# Fitting an antibody to a bacterial glutaredoxin

The surface we are looking at belongs to glutaredoxin from Endozoicomonas montiporae. Our binder, an antibody Fv, covered a helix bearing leucines, tyrosines and acidic residues, along with a nearby glutamate-rich loop. All structures and binding outcomes here were computed, not measured.

Target: MRITMVKKRMADGLHCKKCIDVQKRLEESGFVSRITHFADYVENDAGSEGALLADYYQVDKAPFFIVEEEGKEARIYTIYFKLVKDVLEKTAA

Starting antibody: VH: QVQLVESGGGVVQPGRSLRLSCAASGFTISSYDMHWVRQTPDRGLEWVAIIWFLLGRKFYADSVKGRFTISRDNYKNTLYLQMNSLRAEDTAVYFCARPLPPSTPFSGMKYWGQGTLVTVSS VL: DIQMTQSPSTLSASVGDRVTITCRASQSVYEYLAWYQQKPGKAPKLLIYKGSKLDTGVPSRFSGSGSGTEFTLTISGLQPDDFVTYYCLQVFRGNTFGQGTKVEIK

Here is the predicted structure of the unmutated complex.
Amino acid sequence: MRITMVKKRMADGLHCKKCIDVQKRLEESGFVSRITHFADYVENDAGSEGALLADYYQVDKAPFFIVEEEGKEARIYTIYFKLVKDVLEKTAA
Amino acid sequence: QVQLVESGGGVVQPGRSLRLSCAASGFTISSYDMHWVRQTPDRGLEWVAIIWFLLGRKFYADSVKGRFTISRDNYKNTLYLQMNSLRAEDTAVYFCARPLPPSTPFSGMKYWGQGTLVTVSS
Amino acid sequence: DIQMTQSPSTLSASVGDRVTITCRASQSVYEYLAWYQQKPGKAPKLLIYKGSKLDTGVPSRFSGSGSGTEFTLTISGLQPDDFVTYYCLQVFRGNTFGQGTKVEIK
Repeated sequence: MRITMVKKRMADGLHCKKCIDVQKRLEESGFVSRITHFADYVENDAGSEGALLADYYQVDKAPFFIVEEEGKEARIYTIYFKLVKDVLEKTAA
Repeated sequence: QVQLVESGGGVVQPGRSLRLSCAASGFTISSYDMHWVRQTPDRGLEWVAIIWFLLGRKFYADSVKGRFTISRDNYKNTLYLQMNSLRAEDTAVYFCARPLPPSTPFSGMKYWGQGTLVTVSS
Repeated sequence: DIQMTQSPSTLSASVGDRVTITCRASQSVYEYLAWYQQKPGKAPKLLIYKGSKLDTGVPSRFSGSGSGTEFTLTISGLQPDDFVTYYCLQVFRGNTFGQGTKVEIK
């Protein structure tokens, strides 16, 4: 299982407030180690890794998560609580 | 068992049109991004086109943009490449290919057909 | 378009040798590079994806490394079946193959 967190990086070089808040929740809950890859979608850079992922999956929110399992279609989460309930709490660490 | 079989290649004059088919079995074609790739002895492998499964968006190499159209028929489980205004440089073996699952914009191509030869000459 | 420069074009080696093939991208492709093997008259076969991950059933003598703009395919202990052509493919932004490397027996 691969879990990618896509965070928006603002023009000032800082991550968006919601991205920072969700990152902090992941750290405080002990789930941050479950995130296998981080991708930035850079404001005003449509060629950034996160921007290409957002375009492909048609996601207009940040942060979001992509859950990949071999042989299965990717699952997209834009709500942290749903990621925790559907994925993180249901799979052994 | 995943299998891809191309057909529709042949000899055709410059300026004419040709449609290639790629029959898929062992998976549902609408569930995966699908590619066309061509190969010549002197230029090697060249990516030609992709159709994304999610929204059916299509992208093309600059060398074929405006002349070639990728499409699919989900009932026949078949991918197509419509090639219009053919040129001598379009002479190649054409492969269809499917990526590794899961489908992502960054998936490499794993499953390939045997290829079909297109020869554009007068 | 991202340009891929693959080197060398031709490589001479003996059975048992360790060889390396390099691909350079004109801009960062992050980890999104694949390596293919192709035997004459056959379709390409996927060896390595995401820069370093072995595809299922690929022998462990094949390894990939690198990220960003420079990537290396290493074959440790060449076998008779390995004297064929290899291609890299960037899949980050569009799709661009390298020019290929023919591995020939010395």

Numbering runs sequentially along each chain. Antibody residues carry VH or VL, and the rest are the target's. Initially, VH residues surrounded Y56 on the helix and reached toward the loop, while VL aromatics gathered around E49.

## 1. VH S31F/VL Y32W

For the VH S31F/VL Y32W variant, predicted affinity declined sharply. VH S31 had only grazed E73, whereas VL Y32 had packed against E49 and hydrogen-bonded to it. The variant could not be placed reliably. Losing the tyrosine hydroxyl may have hurt, but either larger ring could have caused crowding.

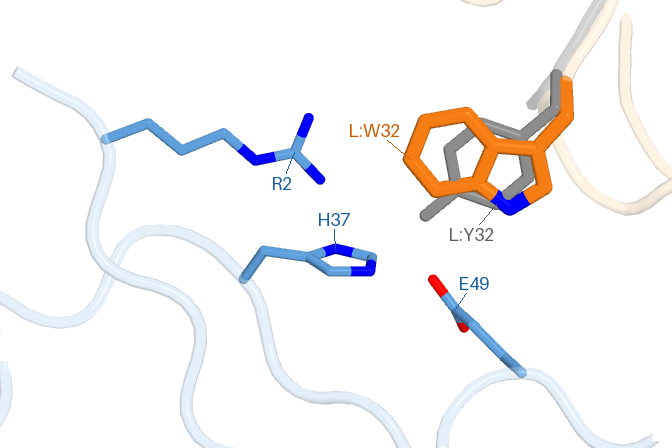
VL Y32W, overlaid on the earlier pose, with the old side chain gray, the new one orange, and target R2, H37 and E49 blue. Dashes in these pictures mark polar contacts in a single prediction; some don't hold up in repeat predictions, and the text doesn't count them.

## 2. VH S107L/VL V29I

If VH S107L/VL V29I were made, the prediction said, binding would probably improve. Neither position held a steady target contact, before or after, so the effect was presumably indirect, through loop shape.

Elsewhere, VH L54 gained packing against Q58, and VH S103 a hydrogen bond to the A74 backbone. Meanwhile VH P102 left E68, VH P105 left L53, and VH F106 left E49. Both mutations were carried forward.

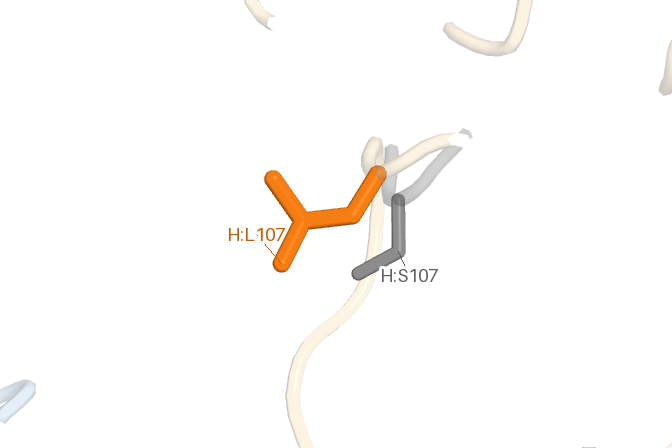
VH S107L, with no target residue near enough to draw.

## 3. VH L54F

With VH L54F, the modelled interaction was badly undermined. Leucine had rested against Y57 and Q58, and phenylalanine did the same, so the contacts did not explain the drop. Perhaps the rigid ring fitted less comfortably. Leucine stayed.

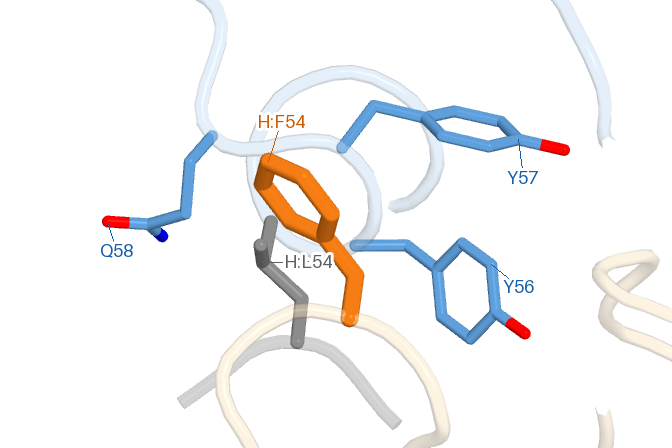
VH L54F beside target Y56, Y57 and Q58.

## 4. VL E31D

The next mutant was VL E31D, and its predicted binding was diminished. Glutamate had formed a salt bridge with R2, while aspartate found no lasting partner. The charge was the same, but a side chain one carbon shorter probably could not reach. Glutamate was retained.

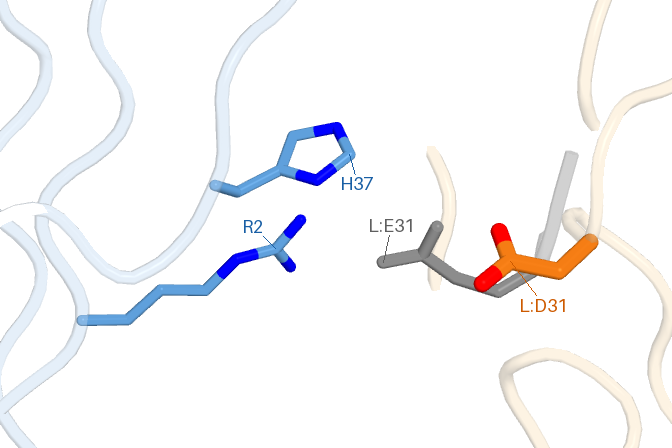
VL E31D with target R2 and H37.

## 5. VL Y30L

For the VL Y30L variant, computed affinity improved greatly. Leucine lay against E49, as tyrosine had, and VL R93 gained a hydrogen bond to the G47 backbone. The smaller side chain may have let the VL loops settle more snugly. This became the best design so far.

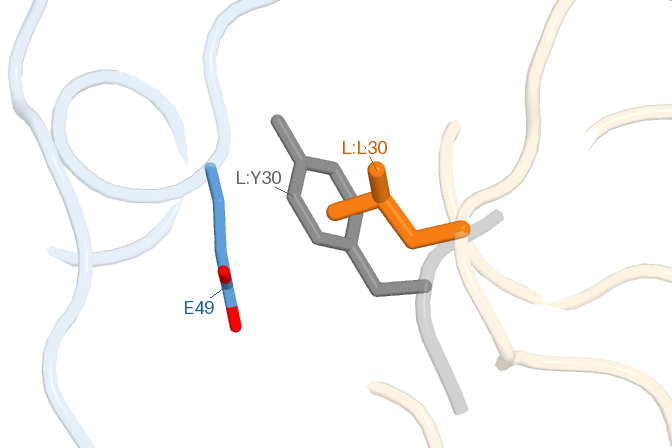
VL Y30L beside target E49.

## 6. VH P102Y

Were VH P102Y made, binding would be expected to suffer. Proline had packed against K72 and E73, whereas tyrosine lay along E68, E69 and E70. Other VH residues gained packing, but VH L54 left Q58, and the hydrogen bonds from VH S31 to E73 and VH S103 to A74 disappeared. The rearrangement apparently cost more than it returned, and proline stayed.

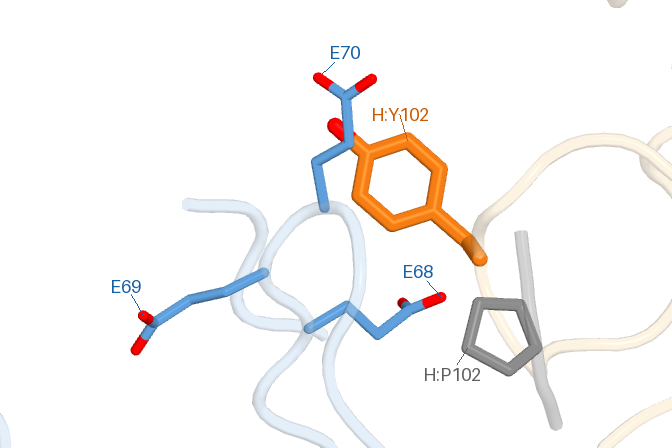
VH P102Y with target E68, E69 and E70, the old binder overlaid on the new pose.

## 7. VH P101Q

Due to VH P101Q, the predicted interaction was reinforced. In the best design so far, this proline had no consistent contact. Glutamine packed against E70 and hydrogen-bonded to the G71 backbone. A long, neutral amide plausibly suited this acidic loop, offering a hydrogen bond without charge repulsion. The mutation was kept.

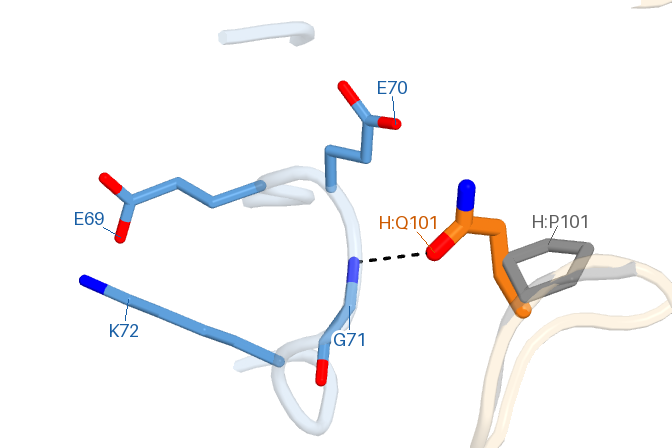
VH P101Q beside target E69, E70, G71 and K72.

## 8. VH F106Y

Mutant VH F106Y showed weaker binding in the model. Phenylalanine had touched both L52 and L53, but tyrosine kept only L53. A hydroxyl is costly to bury without a partner, which may explain the poor match to these leucines. The mutation was dropped.

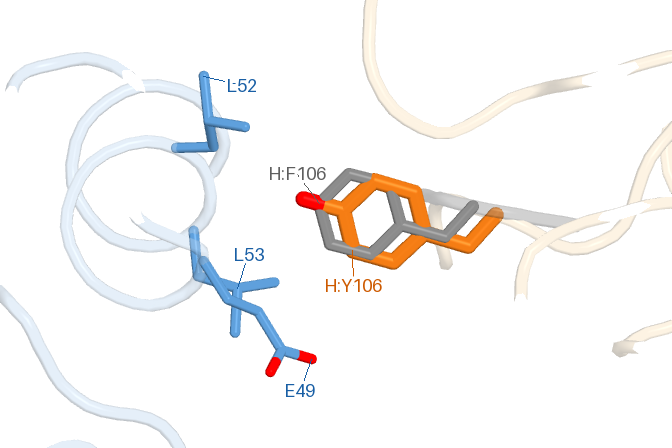
VH F106Y with target E49, L52 and L53.

## 9. VH R57M/P105Y

For the VH R57M/P105Y variant, predicted affinity fell steeply. VH R57 had held D55 through a salt bridge and a hydrogen bond to its backbone, and VH P105 had nestled against Y56 and Y57. No dependable binding arrangement emerged. Methionine cannot form a salt bridge, and tyrosine might have crowded the helix, but this round could not separate the two. Neither was kept.

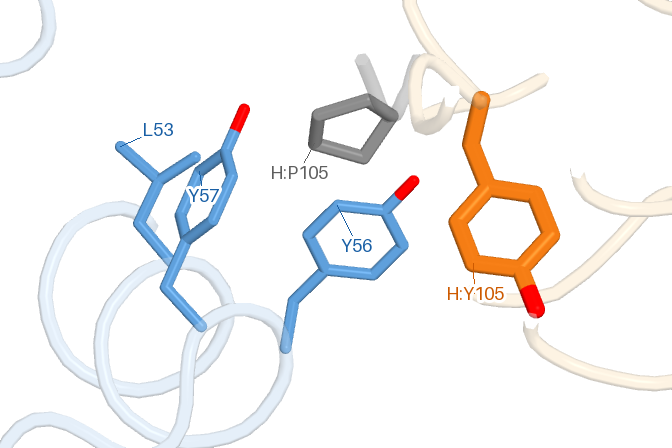
VH P105Y, overlaid on the earlier pose, with target L53, Y56 and Y57.

## 10. VL R93Q

If VL R93Q were made, binding would be expected to stay much the same. Glutamine lost arginine's packing against G47 but preserved the hydrogen bond to its backbone, suggesting that the positive charge was dispensable. With no clear gain, arginine remained.

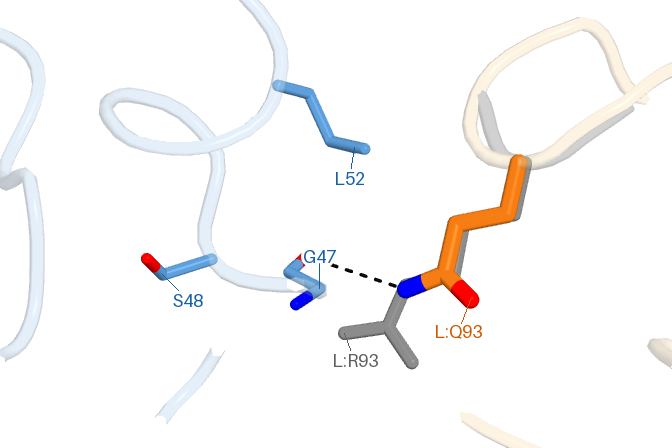
VL R93Q near target G47, S48 and L52.

## 11. VH S31K/W52Y

With VH S31K/W52Y, the computed interaction was essentially undisturbed. Lysine still touched E73, replacing serine's hydrogen bond with a salt bridge, and tyrosine took over tryptophan's packing against Y56. Exposed salt bridges often add little, although the two mutations might also have offset each other. The pair was not adopted.

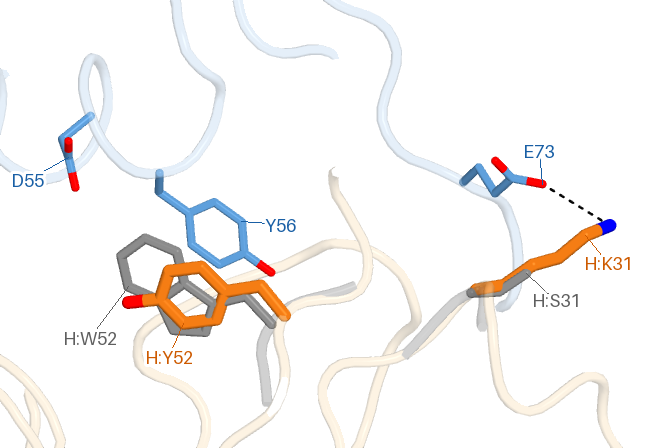
VH S31K/W52Y with target D55, Y56 and E73.

## 12. VH L55G/P99A

Then came mutant VH L55G/P99A, and predicted binding was preserved. VH L55 had merely brushed Q58, and glycine made no steady contact, nor did either residue at VH position 99. VH W52 gained packing against D55, while VH R57 lost its hydrogen bond to that residue's backbone. Both mutated side chains seemed peripheral, and the best design so far stood.

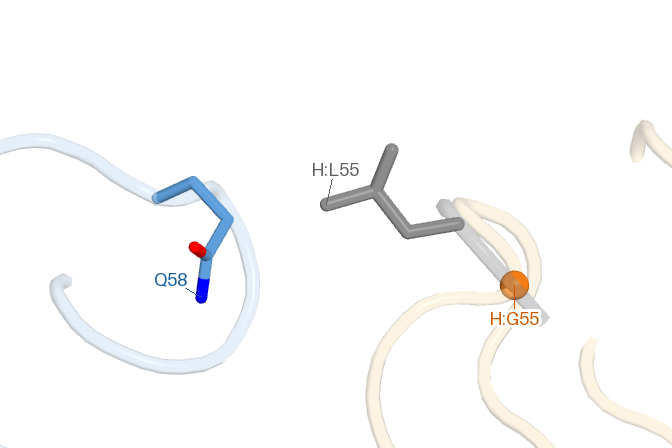
VH L55G near target Q58.

## 13. VH D33N

For the VH D33N variant, modelled affinity declined dramatically. Yet asparagine, like aspartate, packed against Y56 and hydrogen-bonded to it. Nearby, a backbone hydrogen bond to Y56 passed from VH T104 to VH S103, VH R57 released the D55 backbone, and VH L55 met Q58.

Those shifts hardly explained so large a loss. Possibly the charged carboxylate accepted a stronger hydrogen bond from the tyrosine than an amide could. Aspartate stayed.

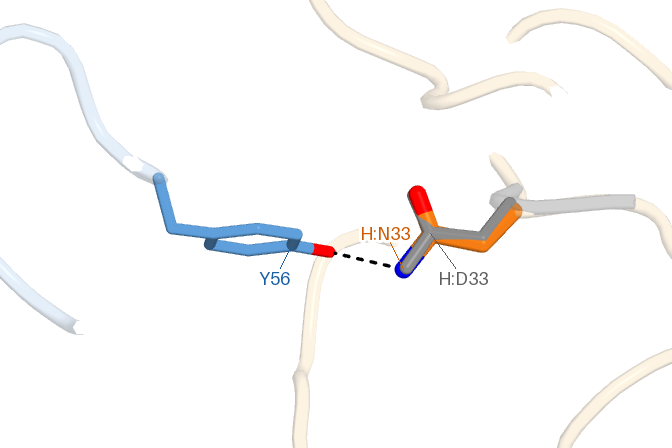
VH D33N beside target Y56.

## 14. VH P102G/P105S

If VH P102G/P105S were made, binding would, by prediction, be severely compromised. VH P102 had lain against G71, K72 and E73, and VH P105 against Y56 and Y57. The variant's position on the target was uncertain. Proline both supplies a packing surface and restrains the backbone, so removing two may have left CDR-H3 too flexible. The pair was discarded.

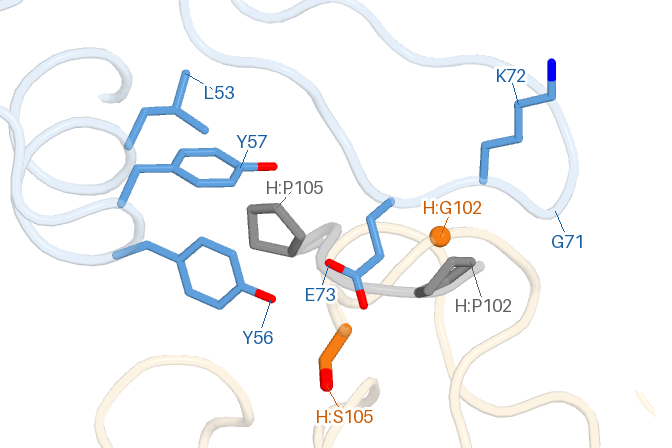
VH P102G/P105S, overlaid on the earlier pose, with target L53, Y56, Y57 and G71 to E73.

## 15. VH S31T/T104V

VH S31T/T104V left the predicted interaction about as strong as before. At VH position 31, threonine still touched E73 but lacked serine's hydrogen bond. VH V104 packed against E68 in place of the earlier backbone hydrogen bond to Y56, and VH P105 regained L53. New packing may have balanced the lost bonds. Neither mutation was carried forward.

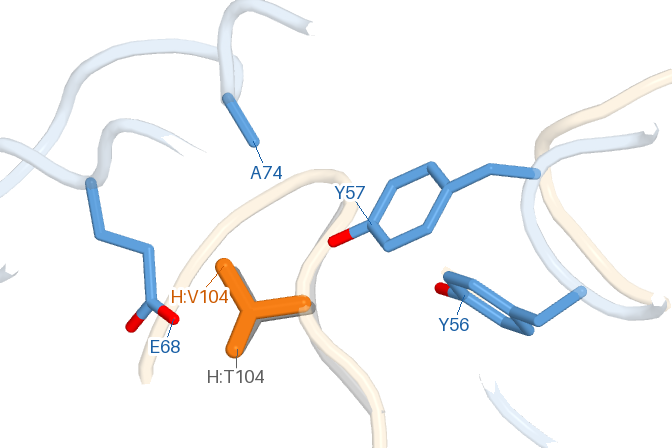
VH T104V with target Y56, Y57, E68 and A74.

## 16. VH D33L/VL F92N

In mutant VH D33L/VL F92N, computed binding was greatly diminished. VH D33 had hydrogen-bonded to Y56, and VL F92 had covered E49 and L52. No convincing complex was found. Leucine's side chain cannot hydrogen-bond, and asparagine offers little nonpolar surface, so either change could have been responsible. Both were set aside.

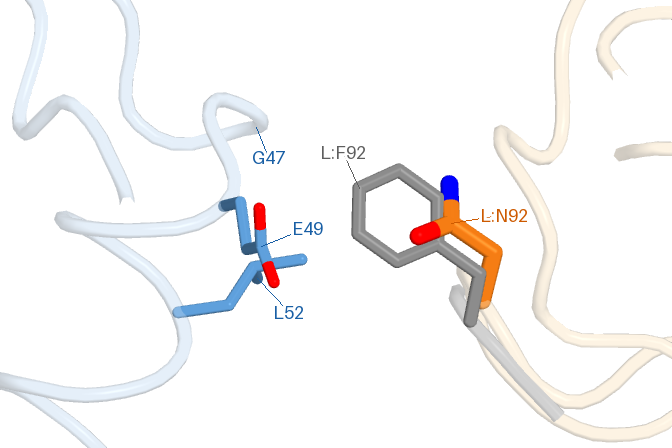
VL F92N, overlaid on the earlier pose, with target G47, E49 and L52.

## The design and its lessons

The overall best design came from round 7. It carried VH P101Q/S107L and VL V29I/Y30L, and was predicted to bind far better than the start, with a confidently modelled interface.

Final antibody: VH: QVQLVESGGGVVQPGRSLRLSCAASGFTISSYDMHWVRQTPDRGLEWVAIIWFLLGRKFYADSVKGRFTISRDNYKNTLYLQMNSLRAEDTAVYFCARPLQPSTPFLGMKYWGQGTLVTVSS VL: DIQMTQSPSTLSASVGDRVTITCRASQSILEYLAWYQQKPGKAPKLLIYKGSKLDTGVPSRFSGSGSGTEFTLTISGLQPDDFVTYYCLQVFRGNTFGQGTKVEIK

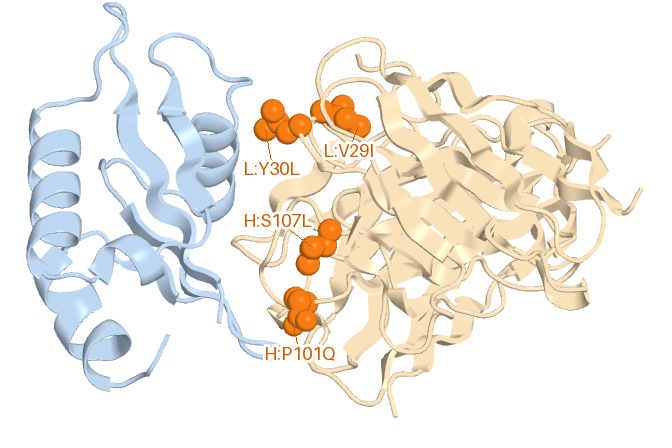
The whole final complex, with the target pale blue, the binder pale orange, and side chains that differ from the start as orange spheres.

So what did this target want? At Y56 and Y57, the predictions favored a hydrogen-bonding aspartate at VH 33, surrounded by aromatics at VH 52 and 53, leucine at VH 54 and proline at VH 105. Alongside, VH R57 paired with D55, and phenylalanines at VH 106 and VL 92 covered the helix's leucine patch.

At the acidic loop, they favored glutamine at VH 101 beside proline at VH 102. Around E49, they favored leucine at VL 30, with VL Y32 supplying a hydrogen bond. Glutamate outperformed aspartate at VL 31, though its salt bridge to R2 was absent from the final interface. Behind the contacts, VH L107 and VL I29 helped as a pair.

The predictions argued against phenylalanine at VH 54, tyrosine at VH 102 or 106, neutralizing VH D33, and removing both VH P102 and VH P105. They tolerated several changes at the rim, but near the helix even a conservative mutation could be costly.